Target, an AraC-type arabinose-binding/dimerisation domain-containing protein from Actinomycetes: MEQPIEGFGVDVATFAARSRIGRHPAQLWQLLAVVSGEGWAAGPDGHAVPLVSGDAVLWEPGEEHASGSSTGMVAVLVQSPVPPVRQPDDSAPPVE

Starting design, an 82-residue minibinder: MMVKARYEDGEALFIGADDKNYVLLLKDGDYLVILWKEEGKLYIFVVDKEGWSYTEEVEEEDVEKAIRKAIEELERRKRERR

Here is the predicted structure of the unmutated complex.
């Protein structure tokens, strides 16, 4: 478990086969980024979107969400009190 | 609304308020690398495909060098646990 700085939370989530995190509202902006394996994520409409390594999904505060994996997945969860940049391209602030 | 994006080699996914407080995700081979900056300090967090992770505060201004060092340290620690 990482030591998050005030405002941001960072955690590793290891999904075993046939595991899920059930529907619940996000308290902050929540990002799920897949490191390895395969999984899925769903928003308020309940439609699951497949995820593989290199995929990430973002939920807004208050948004019902769920995630899981049939075969296993390693993911990172980031919680943020501020919205991320919607398009991670040349409009992102520079890294010093 | 749920939004899907990709974080690939050479592309970063940015989460932040400004250039002084942010979290940056990027992919380096099989690793997810997270750089987060808060109040003048920079932290690096790396995770491999098996879920091993390593974090440290870095003072290195060369981000690429800091990433390589963190990955090497993660792999060294994995070898020591064998």
């Amino acid at each position: 478990m990482e030591q998050p700085i005030e405002g941001f939370g960072v955690d590793v989530a290891t999904f075993a086969a046939r595991s899920r995190i059930g529907r619940h509202p996000a308290q902050l902006w929540q990002l799920l980024a897949v490191v390895s394996g395969e999984g899925w994520a769903a928003g308020p409409d309940g439609h699951a979107v497949p995820l593989v390594s290199g995929d990430a999904v973002l939920w807004e505060p208050g948004e019902e969400h769920a995630s899981g994996s049939s075969t296993g997945m390693v993911a990172v969860l980031v919680q943020s009190p501020v919205p991320p940049v919607r398009q991670p391209d040349d409009s992102a602030p520079p890294v010093e | 609304m749920m939004v899907k994006a990709r974080y690939e080699d050479g592309e970063a996914l940015f989460i932040g308020a400004d250039d002084k407080n942010y979290v940056l995700l990027l992919k380096d081979g099989d690793y997810l690398v997270i750089l987060w900056k808060e109040e003048g300090k920079l932290y690096i967090f790396v995770v491999d495909k098996e879920g091993w992770s390593y974090t440290e505060e870095v003072e290195e201004e060369d981000v690429e060098k800091a990433i390589r060092k963190a990955i090497e340290e993660l792999e060294r620690r994995k070898r020591e646990r064998r």

The site was a largely hydrophobic stretch of the target's β-strands, including Val10, Val12, Leu31, Val35, Val76 and Val78, with loop residues such as Phe8 and Val85 nearby. The binder's first strand paired with the target backbone from Gly54 to Leu58, and its Lys4 and Arg6 formed salt bridges with the target's Asp55. Its other strands laid side chains against the hydrophobic surface. All structures and outcomes here were computed, so they describe the predicted quality of an interface and were never tested by experiment.

Step 1 was E38Y, which was predicted to be harmless but no improvement on the starting design. The binder's Glu38, on strand 4, had only grazed the target's Ile5, Glu6 and Phe8. Tyrosine lay against target residues Glu6, Gly7, Phe8, Pro81 and Val82, while the binder's Tyr7 lost its contact with the target's Ala33. The ring touched more surface without a net predicted gain, and the starting design remained the current lead.

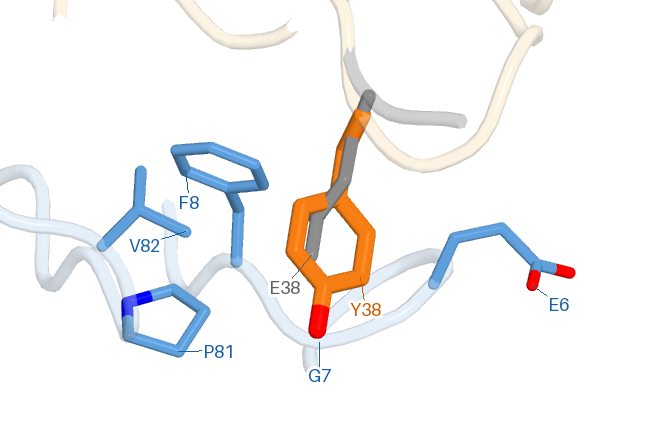
E38Y near target Glu6, Gly7, Phe8, Pro81 and Val82, with the old binder laid onto the new pose; in the close-ups the old side chain is gray, the new one orange and the target's residues blue. Here and below, any dashes link polar atoms that lie close in one sampled model; some don't hold up in repeat predictions, and the text doesn't count them.

In step 2, F45Y was predicted to destabilize the complex. The binder's Phe45, on strand 5, had rested on the target's Val10, Val12 and Val76, and tyrosine kept only the first two. Valine side chains offer a hydroxyl no hydrogen-bonding partner, so the likely problem was a polar group on a nonpolar patch. Phenylalanine stayed.

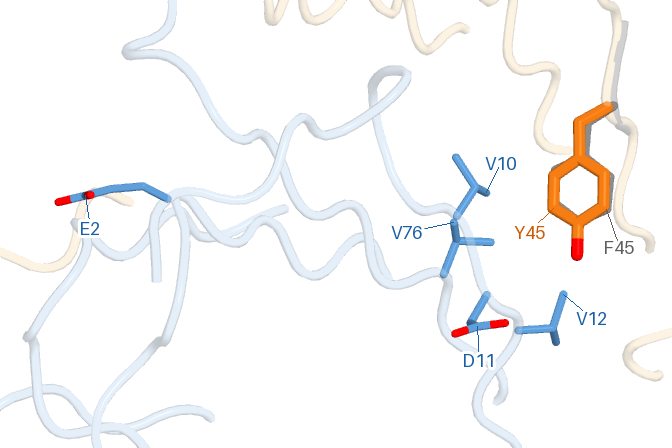
F45Y with target Glu2, Val10, Asp11, Val12 and Val76.

A5N, in step 3, left the predicted affinity about where it was. Binder position 5, on strand 1, made a backbone hydrogen bond to the target's Ala56 with either residue, as one might expect of a bond that uses no side-chain atoms. Elsewhere the binder's Lys49 gained packing on the target's Ser36, and its Leu25 came away from the target's Leu31. The edit was not kept.

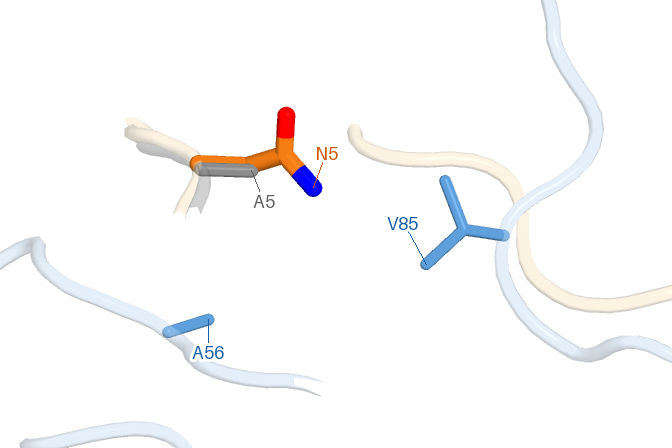
A5N beside target Ala56 and Val85.

Step 4 combined V3I and Y22L, and the calculation was indifferent to the pair. Isoleucine preserved the backbone hydrogen bond from binder position 3 to the target's Leu58. On strand 3, the binder's Tyr22 had merely brushed the target's Phe8 and Val95, and leucine brushed Phe8 alone. Neither side chain seemed to carry much of the interface, and the current lead was unchanged.

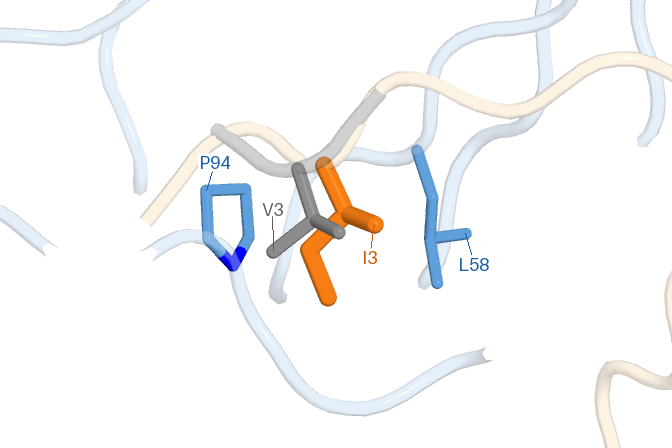
V3I with target Leu58 and Pro94.

Step 5 tried I34S, which was predicted to be harmless. The binder's Ile34, on strand 4, had packed against the target's Val76, whereas serine scarcely reached the target's Val10. The binder's Phe45 picked up a contact with the target's Asp11. Tolerance of so small and polar a replacement suggested that Ile34 was a minor contributor, but with nothing gained it stayed in place.

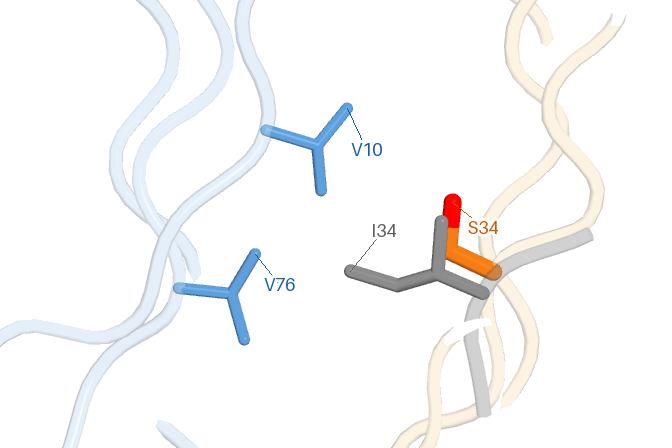
I34S near target Val10 and Val76.

V23L came in step 6 and was expected to enhance affinity. Both valine and leucine at this strand 3 position packed against the target's Phe8 and Val78. The binder actually lost contacts elsewhere, from Leu25 to target Leu31 and from Ile34 to target Val76, so the contacts alone did not explain the gain. Leucine reaches one carbon farther and may have fitted that hydrophobic spot more snugly. This design became the current lead.

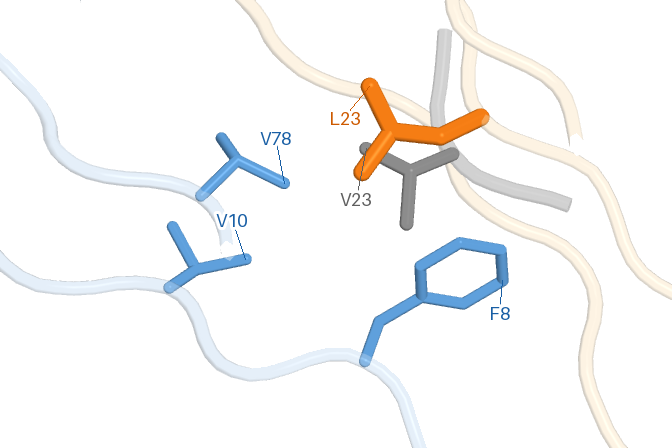
V23L with target Phe8, Val10 and Val78.

Step 7 made R6Y, D19T, L23F and E38D together, and the set was disfavored by the calculation. The binder's Arg6 had formed a salt bridge with target Asp55, hydrogen-bonded to the backbone of Ser53 and packed on Gly54. Tyrosine merely lay against Asp55. The binder's Glu38 had touched target Gly7 and hydrogen-bonded to the Phe8 backbone, while the shorter aspartate contacted Ile5 instead. On the binder, Phe23 kept leucine's partners, and position 19 had no lasting contact either way. The lost polar interactions were a plausible cause, though no single edit could be blamed. All four were dropped.

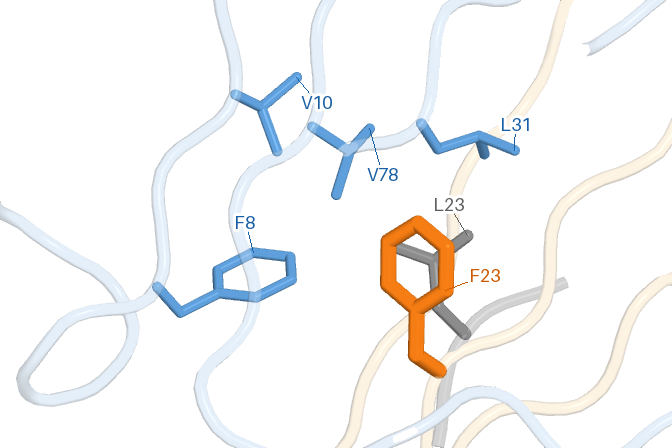
L23F with target Phe8, Val10, Leu31 and Val78.

The charge reversal E50K, in step 8, made no appreciable difference to the prediction. This binder loop position only skimmed the target's Val74 as either glutamate or lysine, so its charge apparently had little to act on. The neighboring binder residue, Lys49, gained packing on target Ser36, but the edit was not carried forward.

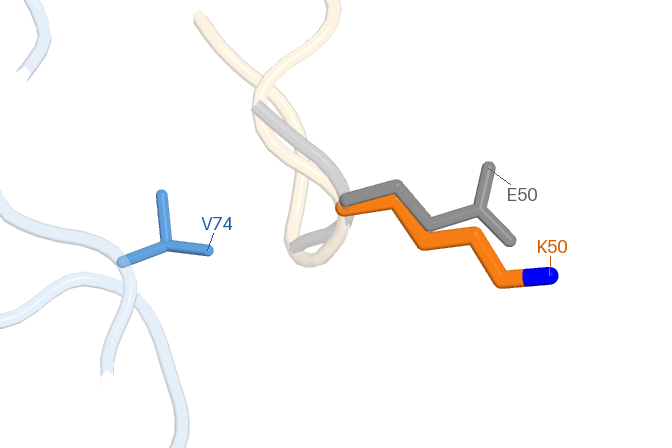
E50K near target Val74.

Step 9, M1N, was also predicted to be neutral. The backbone of the binder's Met1 had hydrogen-bonded to the target's Glu60 and Glu63, and with asparagine only the Glu63 bond remained. The binder gained packing from Met2 to target Val57 and from Leu13 to target Leu31. These shifts may have offset one another, and the current lead stood.

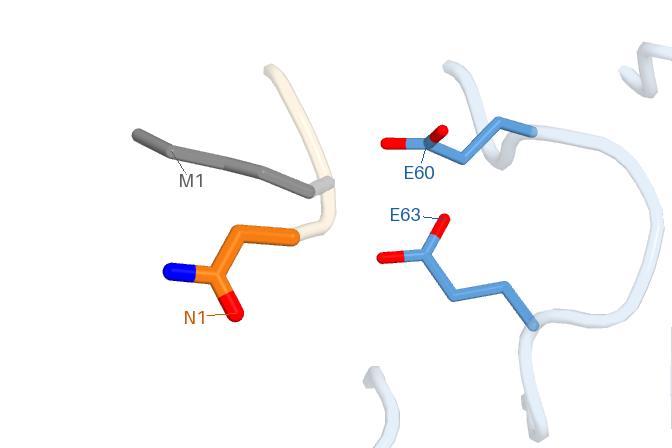
M1N with target Glu60 and Glu63.

In step 10, V3R was expected neither to enhance nor to reduce affinity. Arginine retained the backbone hydrogen bond to the target's Leu58, just as isoleucine had, and the binder's Ile15 gained a contact with target Pro84. That such different side chains were tolerated suggested that binder position 3 worked mainly through its backbone. Valine was retained.

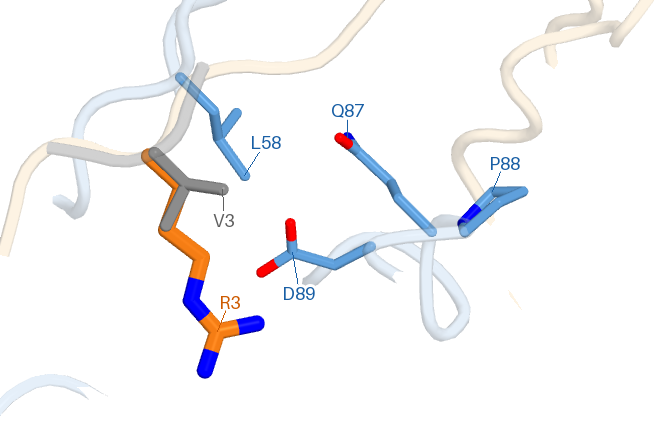
V3R with target Leu58, Gln87, Pro88 and Asp89.

A5D followed in step 11 and was predicted to be harmless, without being helpful. Aspartate kept the backbone bond to target Ala56 but gave up the packing on target Pro88 that alanine had in the current lead. On binder strand 2, Phe14 gained a backbone bond to target Val85, and Ile15 traded target Leu31 for Pro84. As with asparagine, the strand pairing survived, and the edit was set aside.

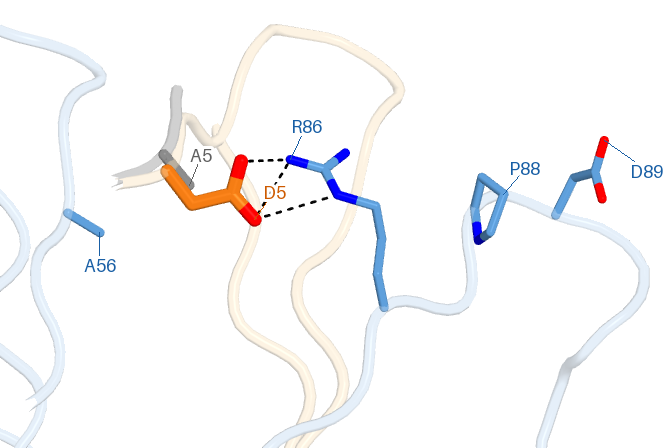
A5D with target Ala56, Arg86, Pro88 and Asp89.

Step 12 brought Y7K, I34V, W36Y and D48V, which together were predicted to destabilize the complex severely. No reliable binding arrangement emerged, so only the old contacts could be read. The binder's Tyr7 had packed against target Ala33, Gly54 and Asp55 and hydrogen-bonded to the backbones of Val34 and Gly54. Its Trp36 had covered target Phe8 and Val10, while its Ile34 and Asp48 had made only glancing contact. Replacing two well-engaged aromatic residues was the most plausible cause, although their separate effects were unknown. None of the edits was kept.

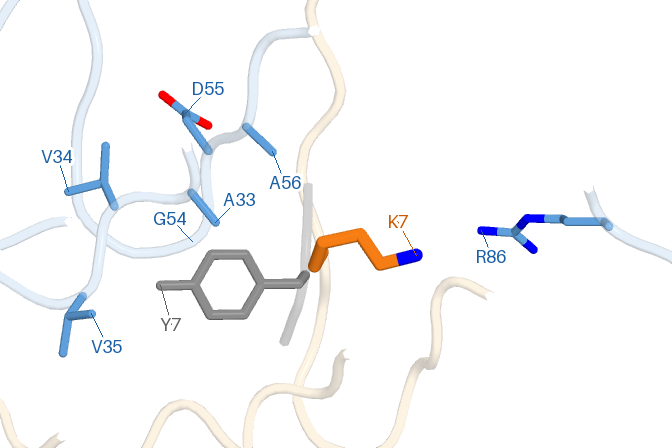
Y7K with target Ala33, Val34, Val35, Gly54, Asp55, Ala56 and Arg86.

For step 13 the edits were A12E, F45H, K49R and E50D, a combination expected to reduce affinity. Histidine at binder position 45 held on to target Val10 but lost Val12 and Val76. Among the other binder residues, Arg49 kept the backbone bond to target Ser36 and added packing there, Glu12 just reached target Arg86, and Asp50 stayed marginal beside target Val74. A smaller, more polar ring on the valine patch was the likeliest culprit, consistent with F45Y, but it was not tested alone. The current lead stayed.

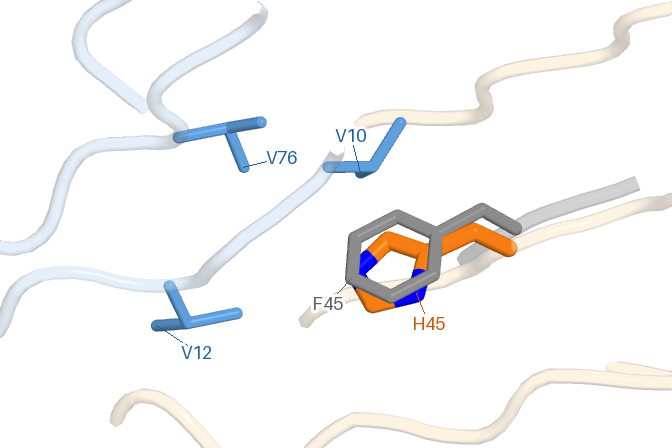
F45H with target Val10, Val12 and Val76.

Step 14 paired F45Y with D48P and was strongly disfavored by the calculation. The complex could not be modelled with any confidence. Tyrosine had already been predicted to be harmful in place of the binder's Phe45, in the starting design. The binder's Asp48 had hardly touched target Val35 and Val74, but proline removes a backbone NH and restricts the chain, so it may have distorted strand 5 as well. Both edits were discarded.

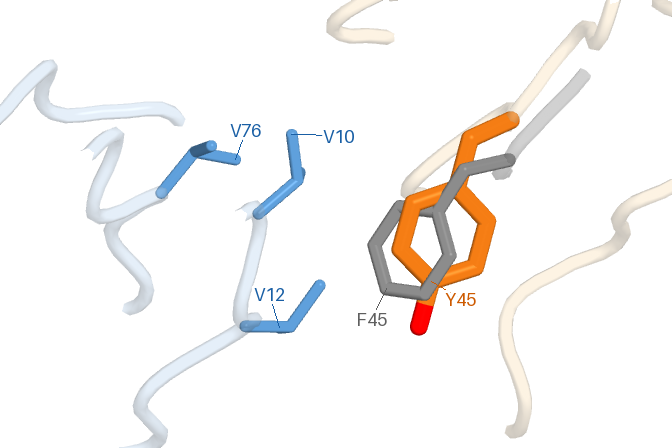
F45Y, made alongside D48P, with target Val10, Val12 and Val76.

In step 15, M1P, I15R, L26F and E59K were together predicted to stabilize the complex. The edited binder residues themselves explained little. Pro1 lost the backbone bonds to target Glu60 and Glu63, Arg15 gave up isoleucine's packing on target Leu31 and only grazed Val82, Pro83 and Val85, and positions 26 and 59 had no persistent contact before or after.

The gains appeared on binder strand 2, where Leu13 formed a backbone hydrogen bond with target Val85 and Phe14 settled against target Leu31 and Leu58. The strand may have shifted so that an aromatic ring took over the hydrophobic spot vacated by Ile15. No individual edit could be credited, and all four passed into the current lead.

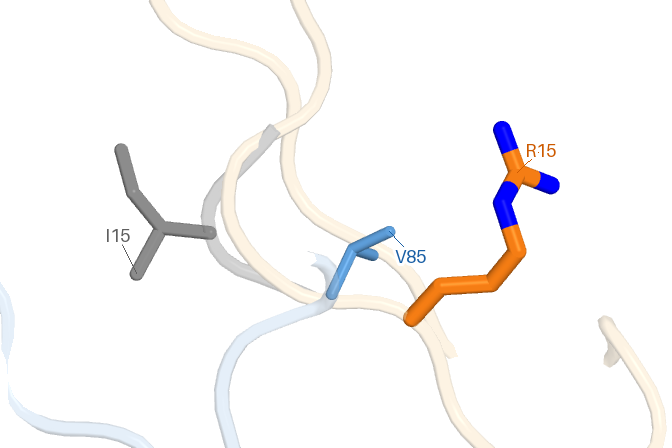
I15R near target Val85, with the old binder laid onto the new pose.

Step 16 added E11K and A17E, which were predicted to be helpful. In a binder loop, Glu11 had made no regular contact, and lysine came just within reach of the target's Glu96. Binder position 17 stayed clear of the target with either residue, while the binder's Glu8 gained packing on target Gly54. Swapping a negative charge for a positive one near an acidic residue might have helped, but such light contacts left the reason uncertain. Both edits joined the current lead.

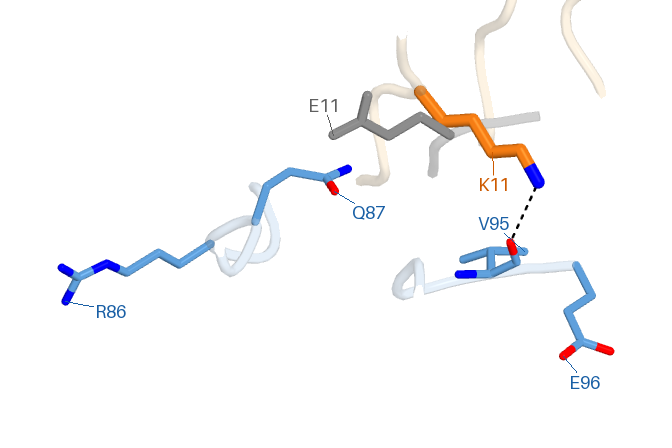
E11K with target Arg86, Gln87, Val95 and Glu96.

R6Y and L13D, in step 17, were predicted to be harmful. Tyrosine at binder position 6 made no sustained contact, losing arginine's interactions with target Ser53, Gly54 and Asp55. The binder's Asp13 kept leucine's backbone bond and packing with target Val85, though it put a charge beside a nonpolar side chain. The binder's Glu8 also left target Gly54, and its Phe45 left target Val76. R6Y had now appeared in two disfavored sets, which pointed to the arginine's value without isolating it. The pair was rejected.

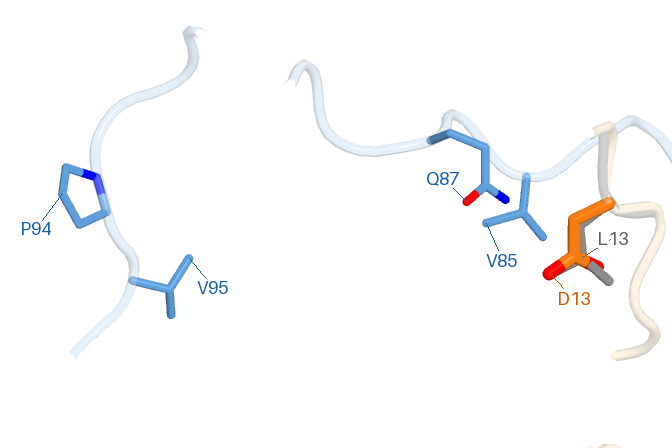
L13D with target Val85, Gln87, Pro94 and Val95.

The best design overall came from step 16 and carried M1P, E11K, I15R, A17E, V23L, L26F and E59K. It was predicted to form a far better complex than the starting design, with a confidently modelled interface.

Final design: PMVKARYEDGKALFRGEDDKNYLLLFKDGDYLVILWKEEGKLYIFVVDKEGWSYTEEVKEEDVEKAIRKAIEELERRKRERR

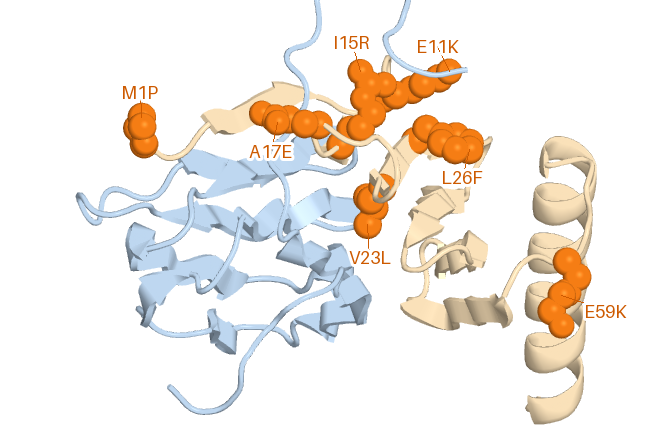
The whole final complex, with the target pale blue, the binder pale orange and the side chains that differ from the start shown as orange spheres.

The predictions favored a binder that paired backbone to backbone with this target in two places. Binder residues 3, 5, 7 and 8 ran along target Leu58, Ala56 and Gly54, and in the final model binder residues 13 and 15 bonded to target Val85 and Pro83. Side chains at binder positions 3 and 5 were forgiving. Around the first strand, the favored designs kept Lys4 and Arg6 on the target's Asp55, Tyr7 against target Ala33 and Val34, and Met2 against target Val49 and Trp59.

Over the hydrophobic surface, the calculation favored nonpolar side chains of suitable size. The clearest cases were leucine over valine at binder position 23, facing target Phe8 and Val78, and phenylalanine over tyrosine at position 45, facing target Val10, Val12 and Val76. The best model also placed the binder's Phe14 on target Leu31 and Leu58, Trp36 on target Phe8 and Val10, and Leu32 and Val47 around target Val76. The predictions argued against a polar ring at binder position 45 and, on the weaker evidence of combined edits, against giving up Arg6, replacing Tyr7 and Trp36, or putting proline at position 48.